Q: What surface does this nanobody cover on its target, Immunity protein 70 from Microbacteriaceae?

Target: MPSFRVGPISYTVGRADFLGSFFDTITVRLEDGSRGSRYPILASFYTAGELSSATAAIARDELRDVVDALSAFLPTDVVWDADDSTRRPPWGDEIAPSILTLADYHVTADGRRLHEVLDTALDASVRVQRPLRIA

Starting nanobody: QVKLEESGGGLVQAGGSLRLSCAASGRTSNILLMGWFRQTPGKERELVAAIIIKIGNTHYADSVKGRFTISRDNAKSTVYLQMNSLKPEDTAVYYCAAFLDGSSLAYWGPGTQVTVSS

Modelled complex:
């Protein structure tokens, strides 16, 4: 089960296909299907599975803009599979009433908003000057 | 492999200007981001300015916004840091860095001293 890691610190995420859905949603809804065209640092992080502490600071800026932009979409605009729009999420397609925008659709296995957990991990990477990894 | 060569450091009076250059050579096609970091004795190295090579987006530390400008010349594989309205607090060793797509490792230049006298 993937987590975000900064040295000895681990942040719970969830399933790999769930994490992939977050980045696929960015690609489809915000990048017109061309991964990294608007958010290249976040795209590089997901594709490579790691990010240096210097680029983590830049990624935080990108993530803030992603969150703002996704807040204009409904949670039902989530992308499960960028290559097949008919695929349904393996965890079911029910959406909690408290999830009001697409920015908050992705909730980690331990119940936190994915974008907040990622921002916390990026901040930790900057502060301790260690890479952020998807483990 | 990427090699970085910095130039343009030196001694300048407060209120003055300097322009730093950083030329990249070697396998430069996979560089995602280049930037400038600075370090004073007893402190950690801090980001000053960075530019995303492919799209040209720039990022600055709050302490230098409005005074410093980072730019690129992709034909020469070179980035520049124009430093205006320099203050004694800007005195530091300035390091150029390059970050490859998909790597946590950075390539660093040897550093160039910038000294701002009052």
């Amino acid at each position: 089960m993937p987590s975000f890691r900064v040295g000895p610190i681990s942040y719970t995420v969830g399933r790999a296909d769930f994490l992939g859905s977050f980045f696929d949603t960015i690609t489809v809804r915000l990048e017109d299907g061309s991964r990294g065209s608007r958010y290249p640092i976040l795209a590089s992080f997901y594709t490579a599975g790691e990010l240096s502490s210097a680029t983590a600071a830049i990624a935080r800026d990108e993530l803030r803009d992603v969150v703002d932009a996704l807040s204009a979409f409904l949670p039902t605009d989530v992308v499960w599979d960028a290559d097949d729009s008919t695929r349904r999420p393996p965890w079911g397609d029910e959406i909690a009433p408290s999830i009001l925008t697409l920015a908050d659709y992705h909730v980690t296995a331990d119940g936190r908003r994915l974008h907040e957990v990622l921002d916390t991990a990026l901040d930790a990477s900057v502060r301790v000057q260690r890479p952020l990894r998807i483990a | 492999q990427v090699k970085l060569e910095e130039s343009g450091g030196g001694l300048v009076q407060a209120g003055g200007s300097l322009r730093l250059s950083c030329a990249a050579s070697g396998r430069t096609s996979n560089i995602l981001l280049m930037g400038w970091f600075r370090q004073t004795p007893g402190k950690e190295r801090e980001l000053v300015a960075a530019i995303i090579i492919k799209i040209g987006n720039t990022h600055y530390a709050d302490s230098v916004k409005g005074r410093f400008t980072i730019s690129r010349d992709n034909a020469k594989s070179t980035v520049y840091l124009q430093m205006n309205s320099l203050k004694p607090e800007d005195t530091a060793v300035y390091y150029c860095a390059a970050f490859l797509d998909g790597s946590s490792l950075a390539y660093w230049g040897p550093g160039t001293q910038v000294t701002v006298s009052s």

A: It covers a largely helical patch, where the target's nonpolar P40, I41, A54 and I58 lie among polar residues such as S44, E50, S52, T55 and D61. All structures and binding outcomes here are predictions from modeled interfaces, not measurements. Numbering runs sequentially along each chain, without an antibody scheme.

Q: The first mutant combines L32A in CDR1 with F99N and S103T in CDR3. Binder L32 rests against target I41, F99 against target S52, A54 and T55, and S103 grazes target E50 and S52. What happens?

A: It is predicted to bind far more weakly than the start, with no reliable bound arrangement. Losing two large nonpolar side chains is a plausible cause, though their effects cannot be separated.

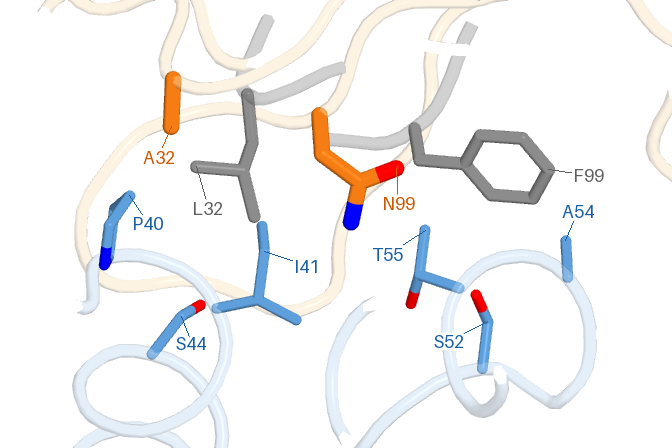
F99N and L32A are shown near target P40, I41, A54 and T55, with old side chains gray, new ones orange and target residues blue. These views use one predicted model apiece and draw its polar contacts as dashes; only those that persist from model to model count as bonds in the text.

Q: What about I52V and N57R in CDR2? Binder I52 touches target P40 and I41, while N57 has no consistent partner.

A: The pair is predicted to strengthen binding and becomes the running best. V52 keeps both contacts, while R57 hydrogen-bonds to the target's R38 backbone and forms a salt bridge with its E62. Arginine's reach and charge probably help, although neither mutation is tested alone.

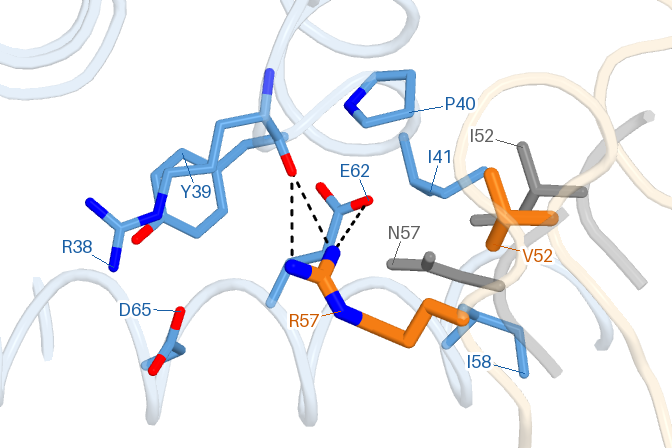
I52V and N57R are shown with target R38, P40, I41 and E62.

Q: Next come K54L in CDR2, F99D and S103V. Binder K54 skims target R35, G36 and S37, F99 covers target S52, A54 and T55, and S103 brushes target E50. How does this fare?

A: It is predicted to diminish binding and is dropped. L54 has no lasting contact, D99 hydrogen-bonds to target T55, and V103 meets target E50. Binder R57 also loses both its links. One hydrogen bond may be poor compensation for replacing an aromatic ring with a partly buried charge.

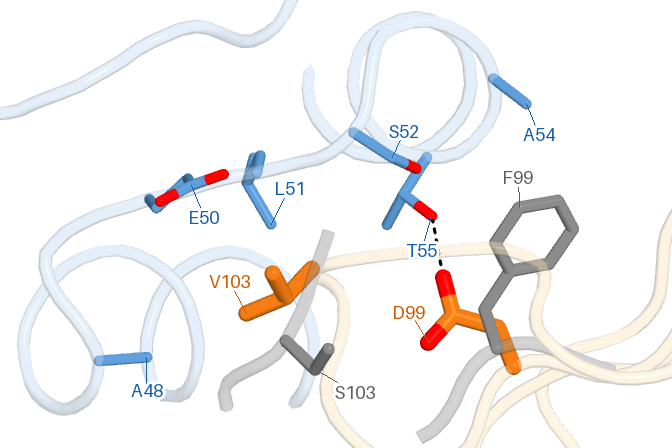
F99D and S103V appear beside target E50, S52, A54 and T55.

Q: And L32G and L33P in CDR1, with D101G in CDR3? On the target, the first leucine touches P40 and I41, the second T55 and I58, and the aspartate hydrogen-bonds to S44.

A: These are predicted to weaken binding greatly, leaving no credible complex. Glycine removes contacting side chains and proline restricts the backbone, so both fit and loop shape may suffer.

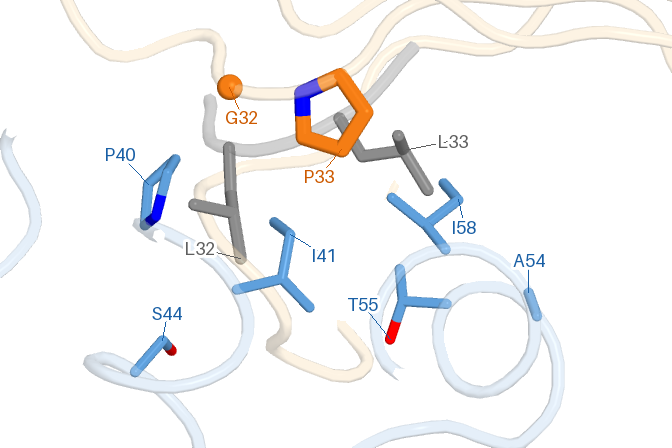
L33P and L32G appear with target P40, I41, T55 and I58.

Q: What does L105F do alone? This CDR3 leucine has no regular contact with the target.

A: It is predicted to boost binding and is carried forward. F105 has no regular contact either, but the backbone of binder G102 gains hydrogen bonds to target S52 and T55, while other contacts fade, including binder D101's bond to target S44. The benefit may be indirect, through the shape of CDR3.

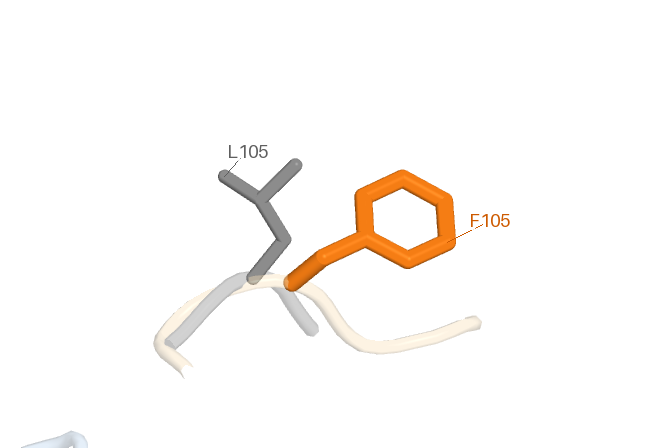
L105F is shown with no target residue close enough to draw.

Q: Now take L33V, S103V and S104D. Binder L33 touches target I58, S103 grazes target E50 and S52, and S104 hydrogen-bonds to that E50. What follows?

A: This mutant is predicted to bind more tightly, making it the running best. The nanobody shifts, and V33 meets target I41. V103 lies along target E50, L51 and S52, its backbone hydrogen-bonding to S52 and T55, while D104 also bonds to S52. Valine favors an extended backbone, which may suit pairing with this target loop, but the gain belongs to the combination.

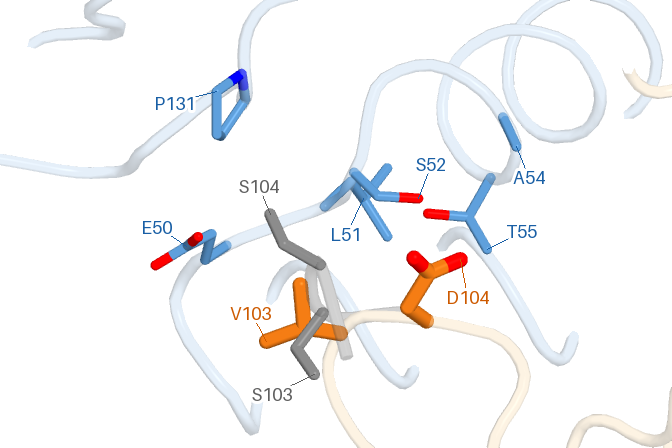
S103V and S104D are shown beside target E50, L51, S52 and T55.

Q: What if V33L restores the leucine, replacing the valine that touches target I41?

A: The reversal is predicted to weaken binding, so valine stays. L33 reaches target P40, I41 and I58, so broader contact does not explain the result. The shorter side chain may simply fit this arrangement with less strain.

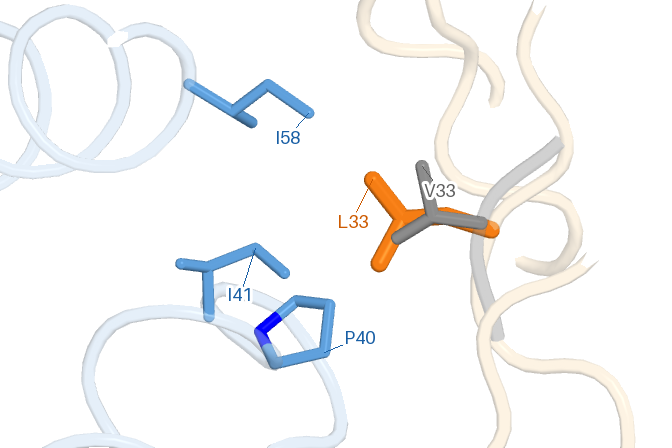
V33L is shown with target P40, I41 and I58.

Q: How about I55D in CDR2 with D104W? Binder I55 leans on target R38, and D104 touches and hydrogen-bonds to target S52.

A: Together they are predicted to diminish binding sharply, and no dependable placement emerges. Tryptophan may be too bulky beside the target loop, though the new charge at binder position 55 could contribute.

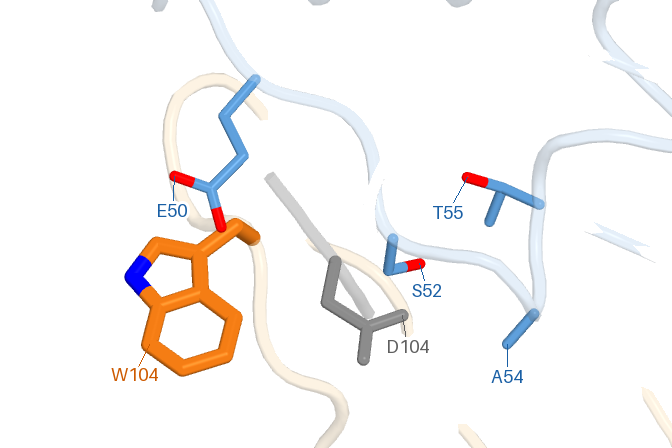
D104W appears near target E50, S52, A54 and T55.

Q: And I55T alone, at that same contact with target R38?

A: It is predicted to leave binding about the same and is not kept. T55 still touches R38, and binder R57 adds close contact with target D65. This spot apparently tolerates a smaller, more polar branched residue.

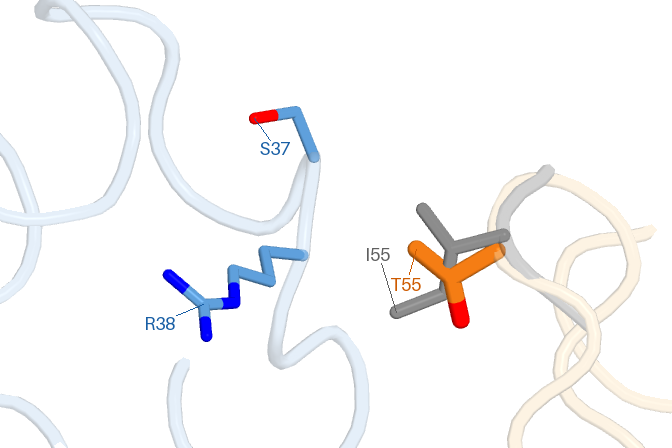
I55T appears beside target S37 and R38.

Q: Next is R57Y. The binder's arginine now hydrogen-bonds to the target's R38 backbone, sits near that residue's positive charge, touches target Y39 and forms a salt bridge with target D65. How does tyrosine compare?

A: The mutant is predicted to bind much more weakly, without a trustworthy bound structure. Tyrosine removes the like-charge repulsion but cannot form the salt bridge, suggesting that arginine's attractions outweigh its cost.

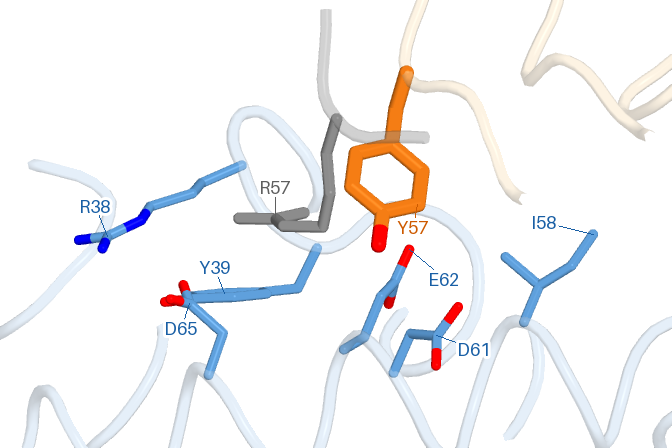
R57Y is shown with target R38, Y39, E62 and D65.

Q: What of A50M and K54Q in CDR2, plus V103Y? Binder A50 touches target I58, K54 skims target S37, and V103 lines target E50 to S52, with backbone bonds to S52 and T55.

A: The set is predicted to weaken binding substantially. The nanobody moves, with M50 against target A54 and I58 and Q54 bonded to the target's G36 backbone, but Y103 only grazes the loop. Losing the backbone pairing probably matters, and either larger residue could force the move.

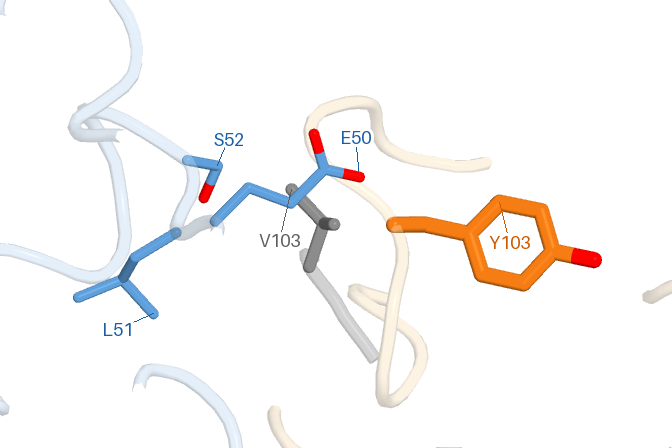
V103Y is shown beside target E50, L51 and S52.

Q: Another mutant carries L32V, V52I and F99N. Binder L32 and V52 both meet target P40, while F99 now rests on target I41, S44 and T55. What is the result?

A: Predicted binding is essentially unchanged, and the running best stands. V32 makes only glancing contact, I52 keeps target P40, and N99 hydrogen-bonds to target T55. Binder R57 trades target D65 for E62, and new CDR3 backbone bonds may offset the lost ring. So F99N, also present in the first mutant, can be tolerated in this setting.

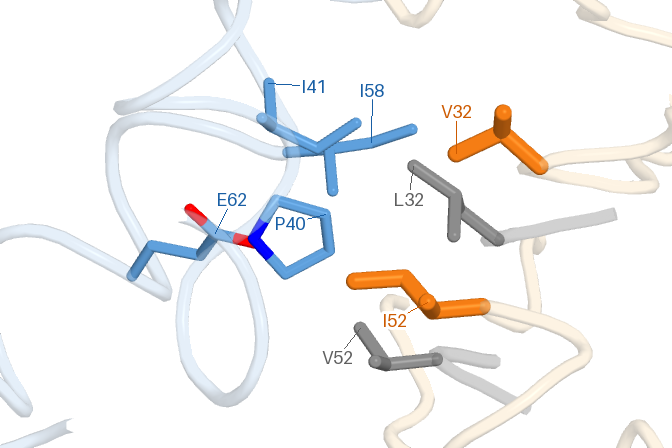
V52I and L32V appear with target P40, I41, I58 and E62.

Q: What about F105E? In the running best, the binder's ring now lies against target T55 and I58.

A: This mutation is predicted to diminish binding greatly. E105 finds no stable partner, and binder framework residue L47 loses target A54 and I58. A charged carboxylate is probably a poor substitute for a ring on this largely nonpolar surface.

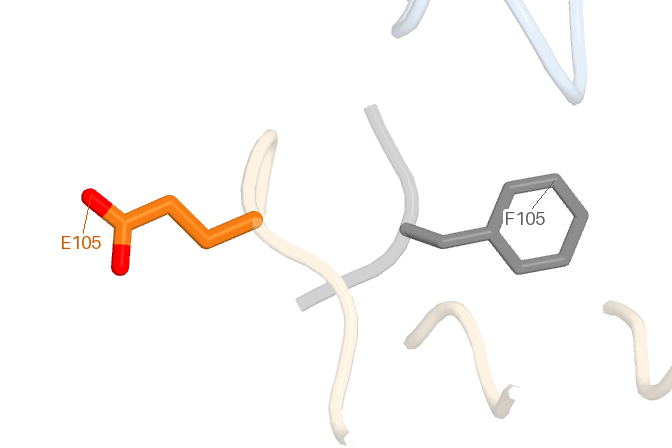
F105E is shown with the old binder laid onto the new pose and no target residue close enough to draw.

Q: Then come V52T, F99L and G102P. Binder V52 touches target P40, F99 covers target I41, S44 and T55, and G102's backbone hydrogen-bonds to that S44. How do they do?

A: The mutant is predicted to bind far more weakly. T52 loses contact, L99 only brushes the target, and P102 touches S44 without the bond. Binder V103 also slips off target L51 and S52. Proline lacks a backbone NH and may distort CDR3, but it is not tested alone.

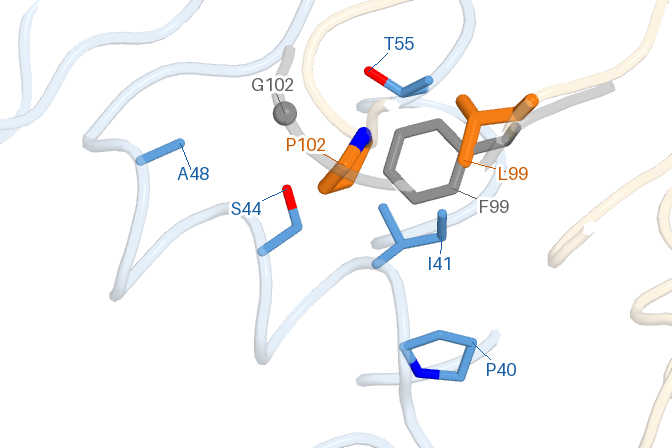
F99L and G102P appear near target I41, S44 and T55.

Q: Suppose the mutations are V52A, R57W and G102F. On the target, the valine meets P40, the arginine R38, Y39 and D65, and the glycine S44.

A: They are predicted to weaken binding severely, with no convincing complex. As with tyrosine, an aromatic residue at binder position 57 forfeits the salt bridge. Lost contact at 52 and crowding at 102 could add to that.

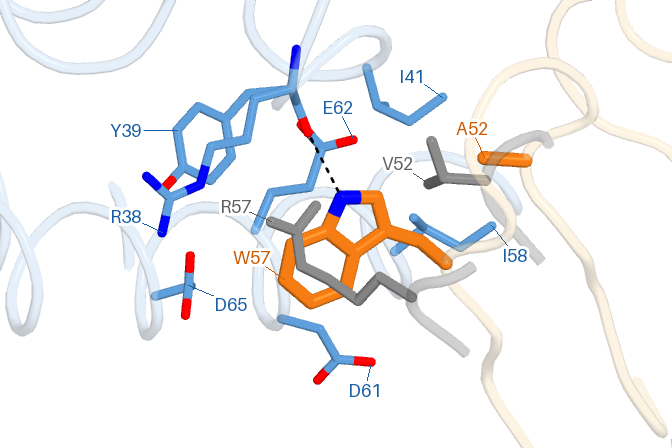
R57W and V52A are shown with target R38, Y39, I41 and D65.

Q: And A50L, K54T and R57K? Binder A50 touches target I58, K54 skims target S37, and R57 engages target R38, Y39 and D65.

A: This combination is predicted to diminish binding steeply. In a shifted arrangement, L50 still meets target I58, T54 grazes target P40, and K57 touches target D61 without arginine's hydrogen bond or salt bridge. Positive charge alone may be insufficient, though extra bulk at binder position 50 could also be responsible.

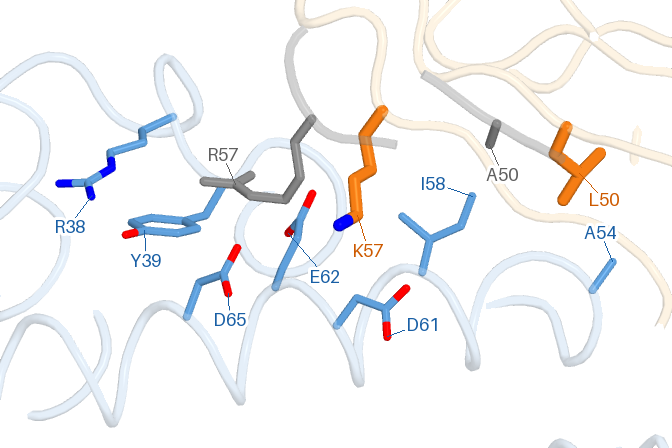
R57K and A50L appear with target R38, I58, D61 and D65.

Q: Which design comes out best overall?

A: The one carrying L33V, I52V, N57R, S103V, S104D and L105F. It is predicted to bind far more tightly than the start, with a confidently modeled interface.

Final nanobody: QVKLEESGGGLVQAGGSLRLSCAASGRTSNILVMGWFRQTPGKERELVAAIVIKIGRTHYADSVKGRFTISRDNAKSTVYLQMNSLKPEDTAVYYCAAFLDGVDFAYWGPGTQVTVSS

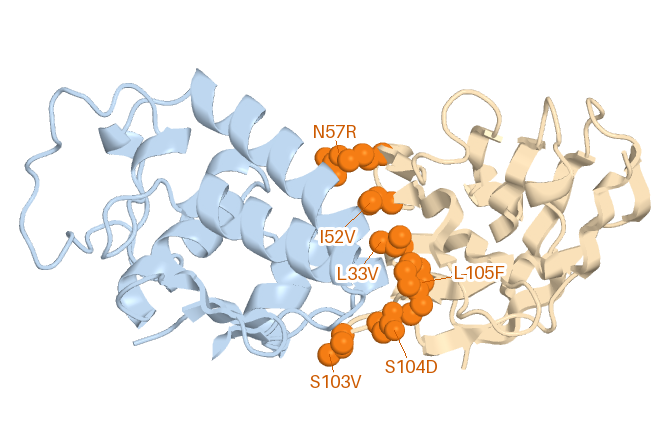
The whole final complex shows the target in pale blue and the binder in pale orange, with side chains that differ from the start as orange spheres.

Q: What does this target want from a binder?

A: The predictions favor nonpolar cover over the target's P40, I41, A54 and I58, supplied by binder L32, V33, A50, V52, F99 and F105, with framework F37 and L47. Single mutations support compact valine over leucine at 33, and phenylalanine over leucine or glutamate at 105.

Around that patch, they favor polar anchors. Binder R57 links the target's R38 backbone to an acidic helix residue, H59 bonds to target D61, and G102, V103 and D104 hydrogen-bond across target S44, S52 and T55. Binder position 55 accepts threonine, and 99 can accept asparagine in some company.

The clearest things to avoid are an aromatic residue at 57 and an acid at 105. On the less certain evidence of combined mutations, the predictions also disfavor stripping the CDR1 side chains, putting proline at 33 or 102, and placing large residues at 50 or 102 through 104.